The target is a DNA packaging protein with this sequence: MKQHMRIDNDVDNDLITSYQESAINYVVNAVGGCSDDDFYKENKEFNLAVRMLTDQYYRERTASTMNKATEVAYGVQSIILQLKPAYRNWRQEKNANISDRES

The starting binder is a 92-residue minibinder: SHYLKSAENAFSIAVKYYEKLGNEEIAEEAFEVIADILKKAEEKQAIEIFRFIVKNFKNLKKGMKIPEDVKEAAKEKIKKAKGEKELKEYLN

A model of the two together, with the target as the first chain:
Amino acid sequence: MKQHMRIDNDVDNDLITSYQESAINYVVNAVGGCSDDDFYKENKEFNLAVRMLTDQYYRERTASTMNKATEVAYGVQSIILQLKPAYRNWRQEKNANISDRES
Amino acid sequence: SHYLKSAENAFSIAVKYYEKLGNEEIAEEAFEVIADILKKAEEKQAIEIFRFIVKNFKNLKKGMKIPEDVKEAAKEKIKKAKGEKELKEYLN
């Protein structure tokens, strides 16, 4: 009830977390695999794309900018175009290493 | 390798966020991508990337400077082109 509006549950923090999850899902679905793949760990290009989308989702929720959405979408797409072949190569190298150990 | 294309993309993103989108934090994060690429690239690629960065910074708005982490990554990676006229100001 009223006392549940506390320190740990800021509405903006909950929204930002939700937008970040949506941004992660969008980028991972476009690039490949699962978000917990080692390819995504400490990957600065991936983190940048997620940050750009999270910021855009937050801005669009408040209806603050209309013309900026196209620039953000274009930048994120450019990152995805670089990450897709990199992920494919990483996956192929991972599979080749597994096959070598089994033979 | 795709390092040059990735650095070019990250630079374009940094410029857009600094000049058009008004978010210097995201622009700085995009420059961190460039610094990371410089650390991972072979020296020949790093020279090509840093040459691109220096050339294109001349076309930016007044007050924008090559971030220190990008310069430090370049200094650490690039040994052979330190005397190159356009680069030596940043590598020495």
């Amino acid at each position: 009830m009223k006392q549940h509006m506390r320190i740990d549950n800021d509405v903006d923090n909950d929204l930002i977390t939700s937008y970040q999850e949506s941004a992660i899902n969008y980028v991972v679905n476009a690039v490949g695999g699962c978000s917990d793949d080692d390819f995504y760990k400490e990957n600065k290009e991936f983190n940048l794309a997620v940050r750009m989308l999270t910021d855009q989702y937050y801005r669009e929720r408040t209806a603050s900018t209309m013309n900026k959405a196209t620039e953000v979408a274009y930048g994120v797409q450019s990152i995805i175009l670089q990450l897709k072949p990199a992920y494919r190569n990483w996956r192929q190298e991972k599979n080749a290493n597994i096959s070598d150990r089994e033979s | 390798s795709h390092y040059l294309k990735s650095a070019e993309n990250a630079f374009s993103i940094a410029v857009k966020y600094y000049e058009k989108l008004g978010n210097e934090e995201i622009a700085e994060e995009a420059f961190e991508v460039i610094a990371d690429i410089l650390k991972k690239a072979e020296e020949k690629q790093a020279i090509e990337i840093f040459r691109f960065i220096v050339k294109n910074f001349k076309n930016l708005k007044k007050g924008m400077k090559i971030p220190e982490d990008v310069k430090e990554a370049a200094k650490e990676k690039i040994k052979k082109a330190k005397g190159e006229k356009e680069l030596k100001e940043y590598l020495n």

All structures and binding effects described here are computed, and none has been measured.

Round 1 tests Ser6Leu in the binder's first helix, where the serine hydrogen-bonds to target Glu45. The mutation is predicted to be damaging. Leu6 rests against target Gln82, and new contacts appear elsewhere, including hydrogen bonds to target Ser78 and Asp55. These apparently do not make up for the loss of a polar partner for Glu45, and the starting design remains the current lead.

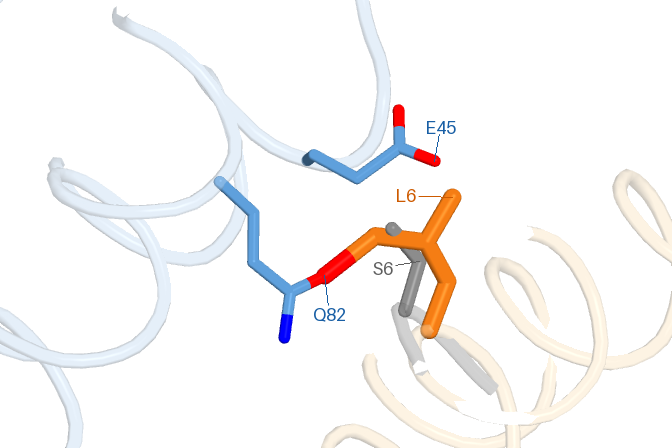
Ser6Leu beside target Glu45 and Gln82, with the old side chain gray, the new one orange and target residues blue. In every panel, a dashed line is a polar contact in that particular model; the description keeps to bonds found in a majority of the models.

Round 2 combines Lys16Ile/Tyr17Asn/Ile26Ala/Asp36Gln. In the binder's first helix, Lys16 forms a salt bridge with target Glu71 and Tyr17 lies against target Met52. In its second, Ile26 contacts target Arg51 and Asp55, and Asp36 meets target Lys44. The set is predicted to be severely damaging, and no reliable binding arrangement emerges. Shrinking positions 17 and 26 may remove needed packing, although no single mutation can be blamed.

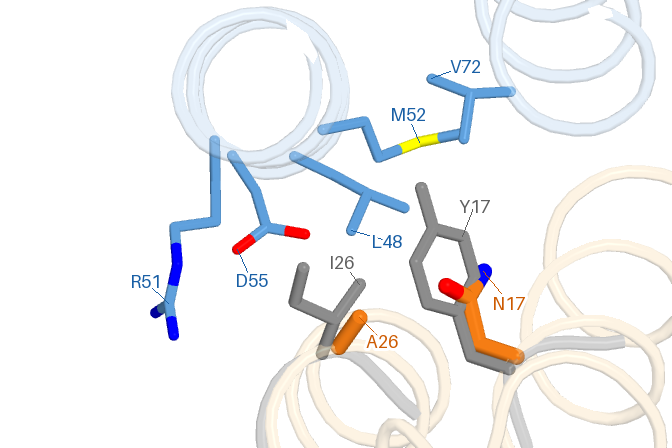
Ile26Ala and Tyr17Asn overlaid on the earlier pose, with target Leu48, Arg51, Met52, Asp55 and Val72.

Ile13Asp/Lys16Ala/Tyr17Leu/Ala30Asn follows in round 3. Besides revisiting the partners of target Glu71 and Met52, it replaces binder Ile13, which sits among target Leu48, Met52, Gly75 and Ile79, and binder Ala30, which also touches Leu48. This too is predicted to be severely damaging. The binder cannot be placed with confidence, plausibly because charged and polar groups are costly to bury against a nonpolar patch.

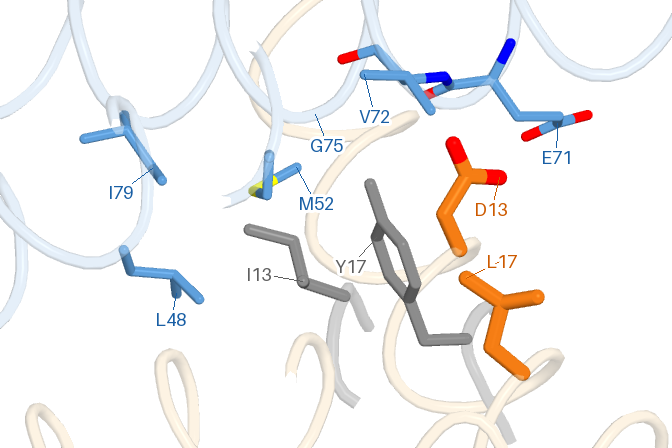
Ile13Asp and Tyr17Leu overlaid on the earlier pose, near target Leu48, Met52, Gly75 and Ile79.

Round 4 makes only Ile26Tyr, at the binder position that lies against target Arg51 and Asp55. A strongly damaging effect is predicted. With no dependable model of the complex the cause is uncertain, but the site may be sensitive to the compact, branched shape of isoleucine.

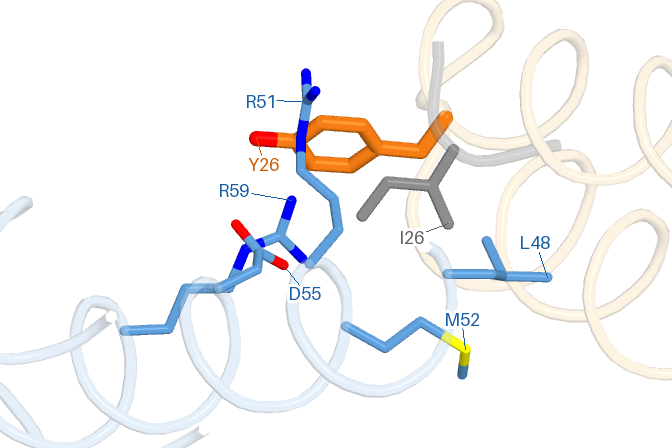
Ile26Tyr with target Leu48, Arg51, Met52, Asp55 and Arg59.

In round 5 the mutations are Lys5Glu/Lys16Glu/Lys20Glu/Ala30Phe. Binder Lys5 grazes target Gln82, Lys16 and Lys20 both pair with target Glu71, and Ala30 contacts target Leu48. Together they are predicted to be highly damaging, and the binding geometry is left unresolved. Phenylalanine may not fit where alanine did, and three charge reversals may add to the cost, but these effects are not separated.

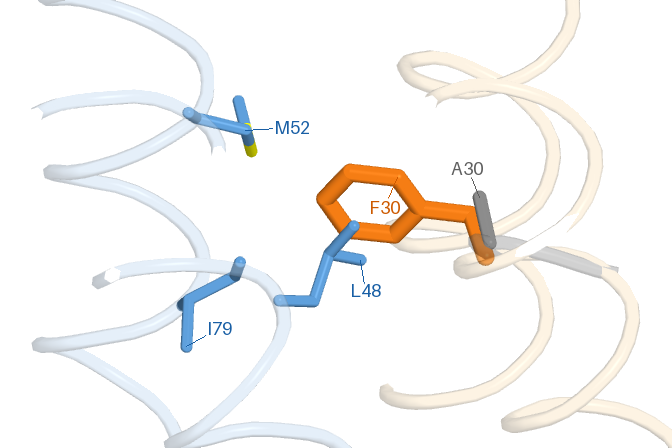
Ala30Phe overlaid on the earlier pose, with target Leu48, Met52 and Ile79.

Round 6 takes Lys16Glu alone, reversing the charge of one binder partner of target Glu71. The mutation is predicted to be advantageous and enters the current lead. Glu16 has no persistent target contact, while binder Ile26 gains packing against target Met52. The contacts do not readily explain why giving up a salt bridge helps, but the result suggests that this mutation was not by itself the problem in round 5.

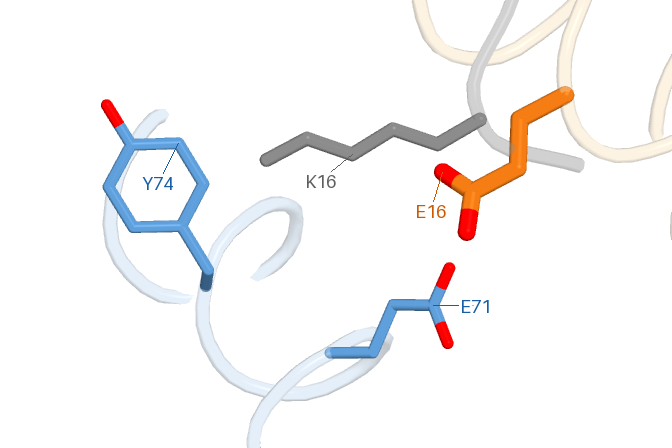
Lys16Glu with target Glu71 and Tyr74.

Round 7 adds Ser6Arg/Ile37His. In the current lead, Ser6 hydrogen-bonds to target Glu45 and Gln82, whereas Ile37, in the binder's second helix, has no lasting contact. The pair is predicted to be advantageous, and both mutations are carried forward. Arg6 packs against both of the serine's partners and forms a salt bridge with Glu45, which His37 also touches and hydrogen-bonds. Engaging this target carboxylate from two helices is a likely source of the gain, though neither mutation is tested alone.

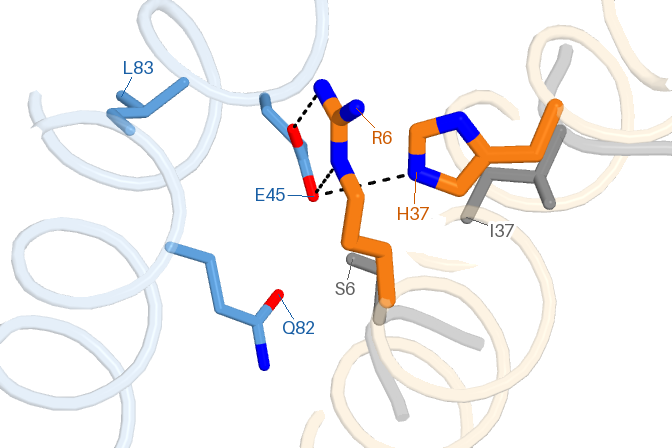
Ser6Arg and Ile37His with target Glu45, Gln82 and Leu83.

Round 8 introduces Arg6Val/Ile13Arg/Asn23Ile/Glu32Phe. Binder Arg6 pairs with target Glu45 and binder Ile13 occupies the nonpolar patch, while the binder's loop residue Asn23 and helical Glu32 only brush target Asp55 and Lys44, respectively. The combination is predicted to be severely damaging. The binder shifts, Val6 keeps only target Gln82, Arg13 keeps only target Gly75, and binder Glu25 separates from target Arg51. Losing salt bridges and nonpolar packing together probably accounts for the decline.

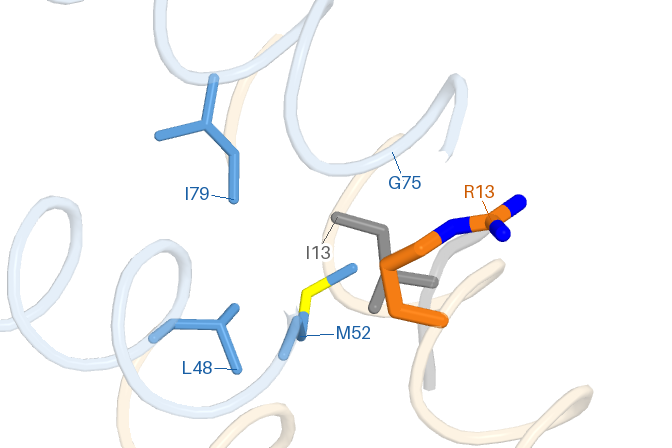
Ile13Arg with target Leu48, Met52, Gly75 and Ile79.

Glu8Lys/Val33Ala/Asp36Ser/Gln45Glu makes up round 9. Binder Val33 contacts target Lys44, Glu45 and Leu48, and binder Asp36 also meets Lys44; the binder's Glu8 and Gln45 have no regular partner on the target. These mutations are predicted to be tolerated, with essentially no change, and are not retained. Ala33 and Ser36 both still reach Lys44, which suggests that valine's additional contacts are dispensable.

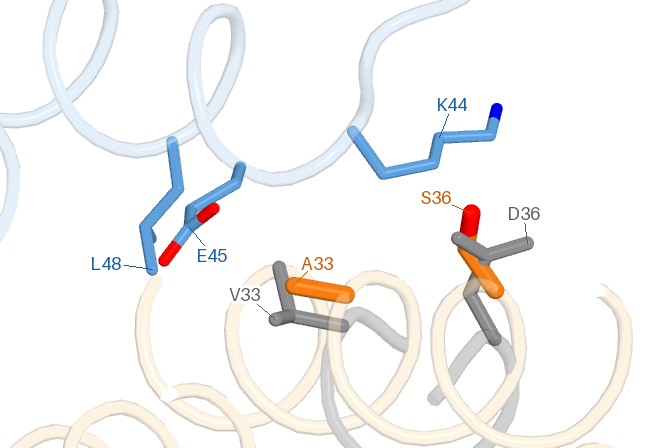
Val33Ala and Asp36Ser with target Lys44, Glu45 and Leu48.

Round 10 tests Asn23Lys/Glu25Tyr/Ile26Trp/Glu32Tyr. Binder Asn23 and Glu32 are peripheral, but Glu25 forms a salt bridge with target Arg51, and Ile26 lies against target Arg51, Met52 and Asp55. The predicted effect is damaging. Trp26 extends its reach to target Met1 and Leu48, while Tyr25 loses the salt bridge and only skims Met1. Binder Ile13 and Ala30 both leave target Leu48, and Ile13 also leaves Met52, so the large indole may be displacing existing packing as much as adding its own.

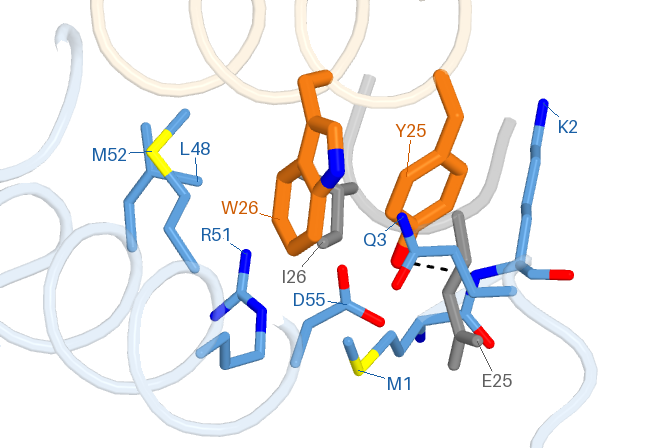
Ile26Trp and Glu25Tyr near target Met1, Leu48, Arg51, Met52 and Asp55.

Round 11 brings Arg6Leu/Asn23Asp/Ile26Leu/Lys75Gln. Binder Arg6 engages target Glu45 and Gln82, binder Asn23 and Ile26 both adjoin target Asp55, and Lys75, in the binder's fourth helix, has no stable contact. The set is predicted to be strongly damaging, and it yields no trustworthy placement. Removing the charged partner of Glu45, bringing an acid near Asp55 and altering the branching at position 26 could each contribute.

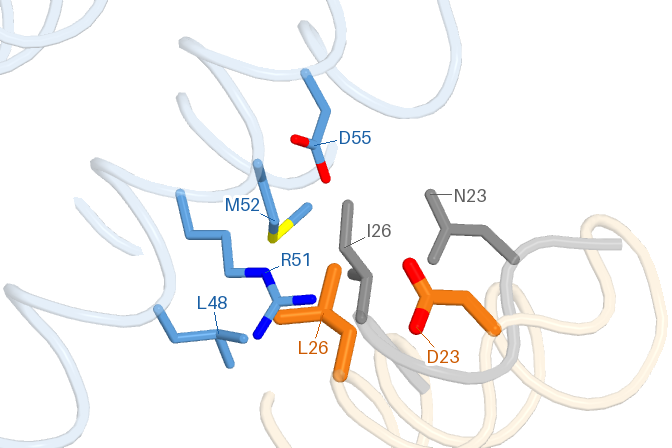
Ile26Leu and Asn23Asp with target Leu48, Arg51, Met52 and Asp55.

In round 12, Ala10Leu enlarges a residue of the binder's first helix that makes no consistent target contact. It is predicted to be damaging. Leu10 makes glancing contact with target Leu48, which loses binder Ile13 and gains binder Glu29 as a neighbor. In this sequence background, the added bulk may disturb nearby packing while supplying little itself.

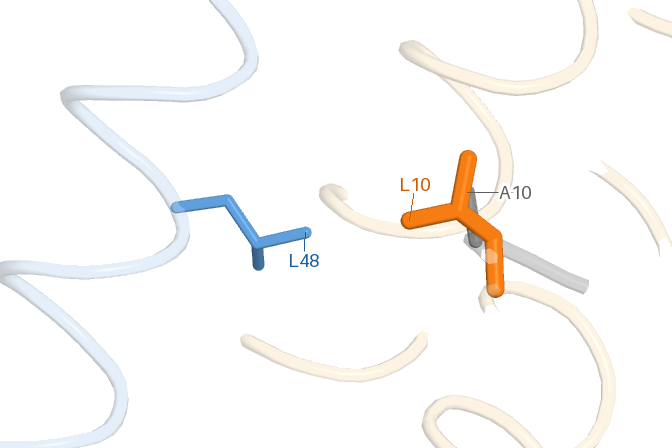
Ala10Leu with target Leu48.

Round 13 reverses a charge with Glu25Arg, where the binder's glutamate lies against target Arg51 in a salt bridge. The mutation is predicted to be tolerated but neutral, so the current lead stands. Arg25 contacts target His4 instead. That contact may offset the loss, or the remaining salt bridge from binder Glu29 may be enough for Arg51.

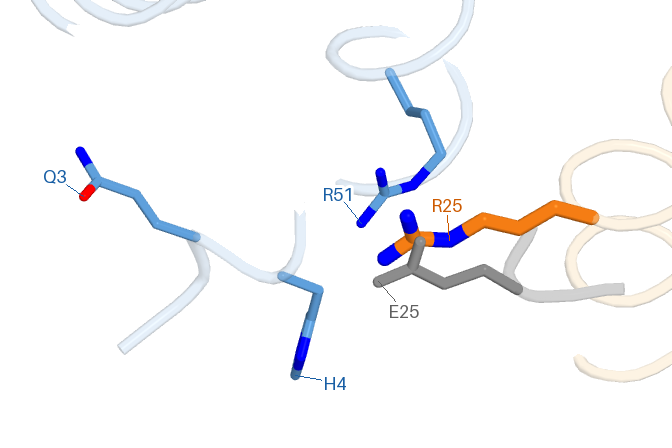
Glu25Arg with target Gln3, His4 and Arg51.

Round 14 examines Ile13Glu, at the binder residue surrounded by target Leu48, Met52, Gly75 and Ile79. A damaging effect is predicted. Of those partners, Glu13 retains only Met52. A carboxylate is probably a poor match for this nonpolar surface, in keeping with the combinations that placed aspartate or arginine here.

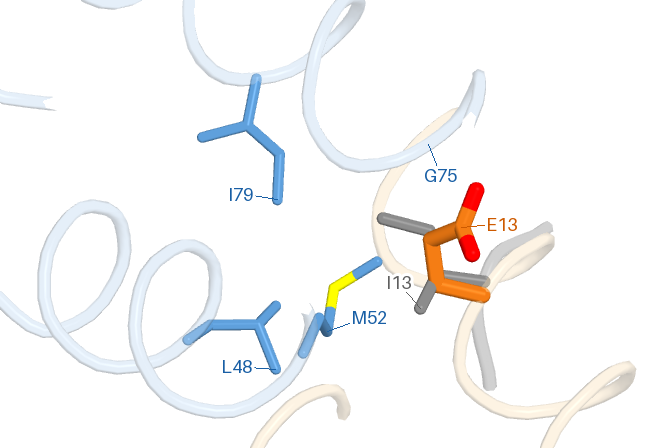
Ile13Glu with target Leu48, Met52, Gly75 and Ile79.

Ile26Asp, in round 15, replaces the binder side chain that contacts target Arg51, Met52 and Asp55. It is predicted to be severely damaging. Asp26 forms a salt bridge with Arg51, but it loses Met52 and sits close to the negative charge of Asp55, while binder Glu25 lets go of Arg51. The binder thus seems to trade one salt bridge for another at the price of repulsion and lost packing.

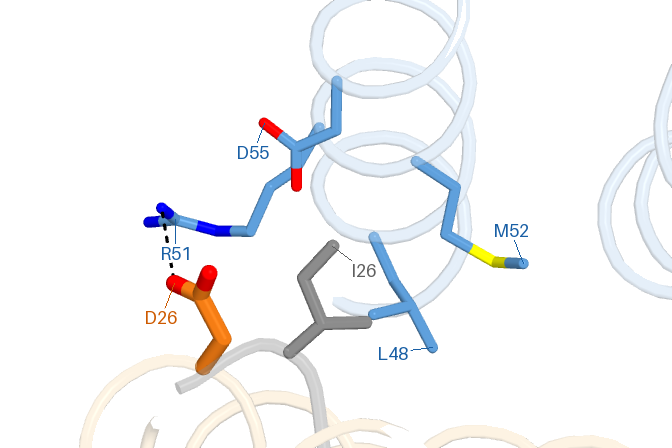
Ile26Asp with target Leu48, Arg51, Met52 and Asp55.

Round 16 combines Ala10Leu/Val33Ala/Asp36Ser/Gly83Asp. Binder Ala10 and loop residue Gly83 have no sustained target contact, Val33 touches target Lys44, Glu45 and Leu48, and binder Asp36 touches Lys44. The combination is predicted to be advantageous and becomes the current lead. Leu10 now packs against target Glu45, and Ala33 and Ser36 hold on to target Lys44. Binder Asn9 gains packing with target Ser78 and Gln82, as does binder Glu16 with target Tyr74, although binder Ile13 leaves target Leu48 and Met52.

Ala10Leu was predicted to be damaging alone, and Val33Ala/Asp36Ser belonged to a neutral set. One reading is that the smaller residue at position 33 makes room for Leu10 and lets the first helix settle differently. A contribution from Gly83Asp cannot be excluded.

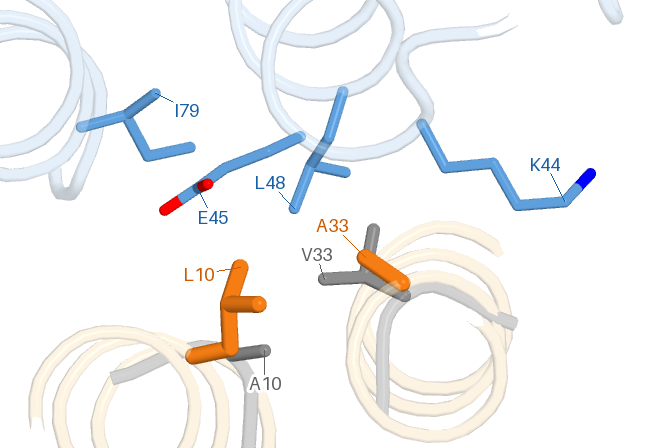
Val33Ala and Ala10Leu with target Lys44, Glu45, Leu48 and Ile79.

Round 17 tests Glu29Gln in the binder's second helix, where the glutamate packs against target Arg51 and forms a salt bridge with it. The mutation is predicted to be tolerated, with no appreciable difference, and is not adopted. Gln29 hydrogen-bonds to Arg51, and binder Glu25 and Ile26 gain packing against the same residue, which may compensate for the missing charge.

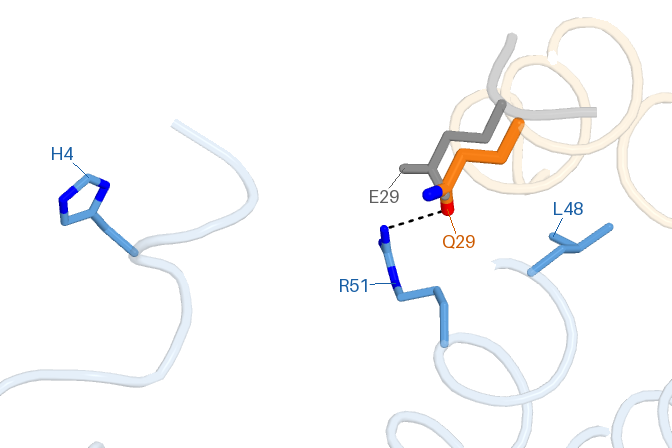
Glu29Gln with target His4, Leu48 and Arg51.

The best design overall is that of round 16, which carries Ser6Arg/Ala10Leu/Lys16Glu/Val33Ala/Asp36Ser/Ile37His/Gly83Asp. Its interface is modelled with confidence, and it is predicted to be a large improvement on the starting binder. Its sequence is: SHYLKRAENLFSIAVEYYEKLGNEEIAEEAFEAIASHLKKAEEKQAIEIFRFIVKNFKNLKKGMKIPEDVKEAAKEKIKKAKDEKELKEYLN

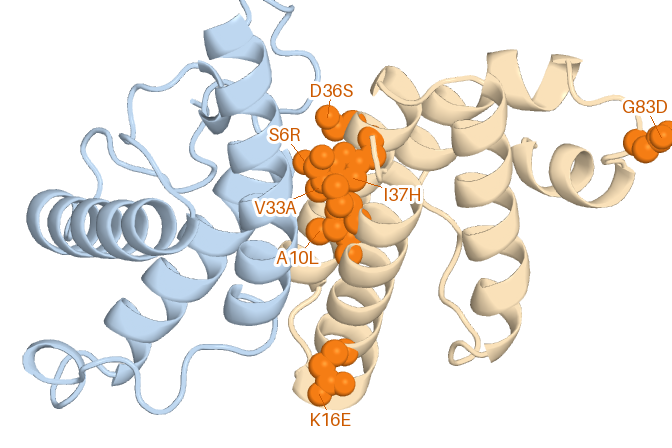
The whole final complex, with the target pale blue, the binder pale orange and side chains that differ from the start as orange spheres.

The predictions favor a binder that presents two helices to this target, with nonpolar residues at the center of the interface and polar partners around them. Binder Ile13 covers target Gly75 and Ile79, while binder Ile26 and Tyr17 cover target Met52, the tyrosine also hydrogen-bonding to the backbone of target Tyr74. Isoleucine is the preferred residue among those tried at both 13 and 26. Target Glu45 appears best served by arginine at binder position 6 together with histidine at 37, and binder Asn9 engages nearby target Ser78 and Gln82. Binder Glu25 and Glu29 pair with target Arg51, although either charge can be given up singly at little predicted cost. Small residues at binder positions 33 and 36 suffice against target Lys44, and leucine at 10 is favored only in the combination that includes them.

The predictions argue against charge at binder position 13, an acidic or aromatic residue at 26, and a nonpolar residue at 6. They also suggest caution in replacing binder Tyr17 or enlarging Ala30, though that evidence comes only from combined mutations. A salt bridge need not be kept for its own sake: glutamate is favored at binder position 16 over the lysine that paired with target Glu71.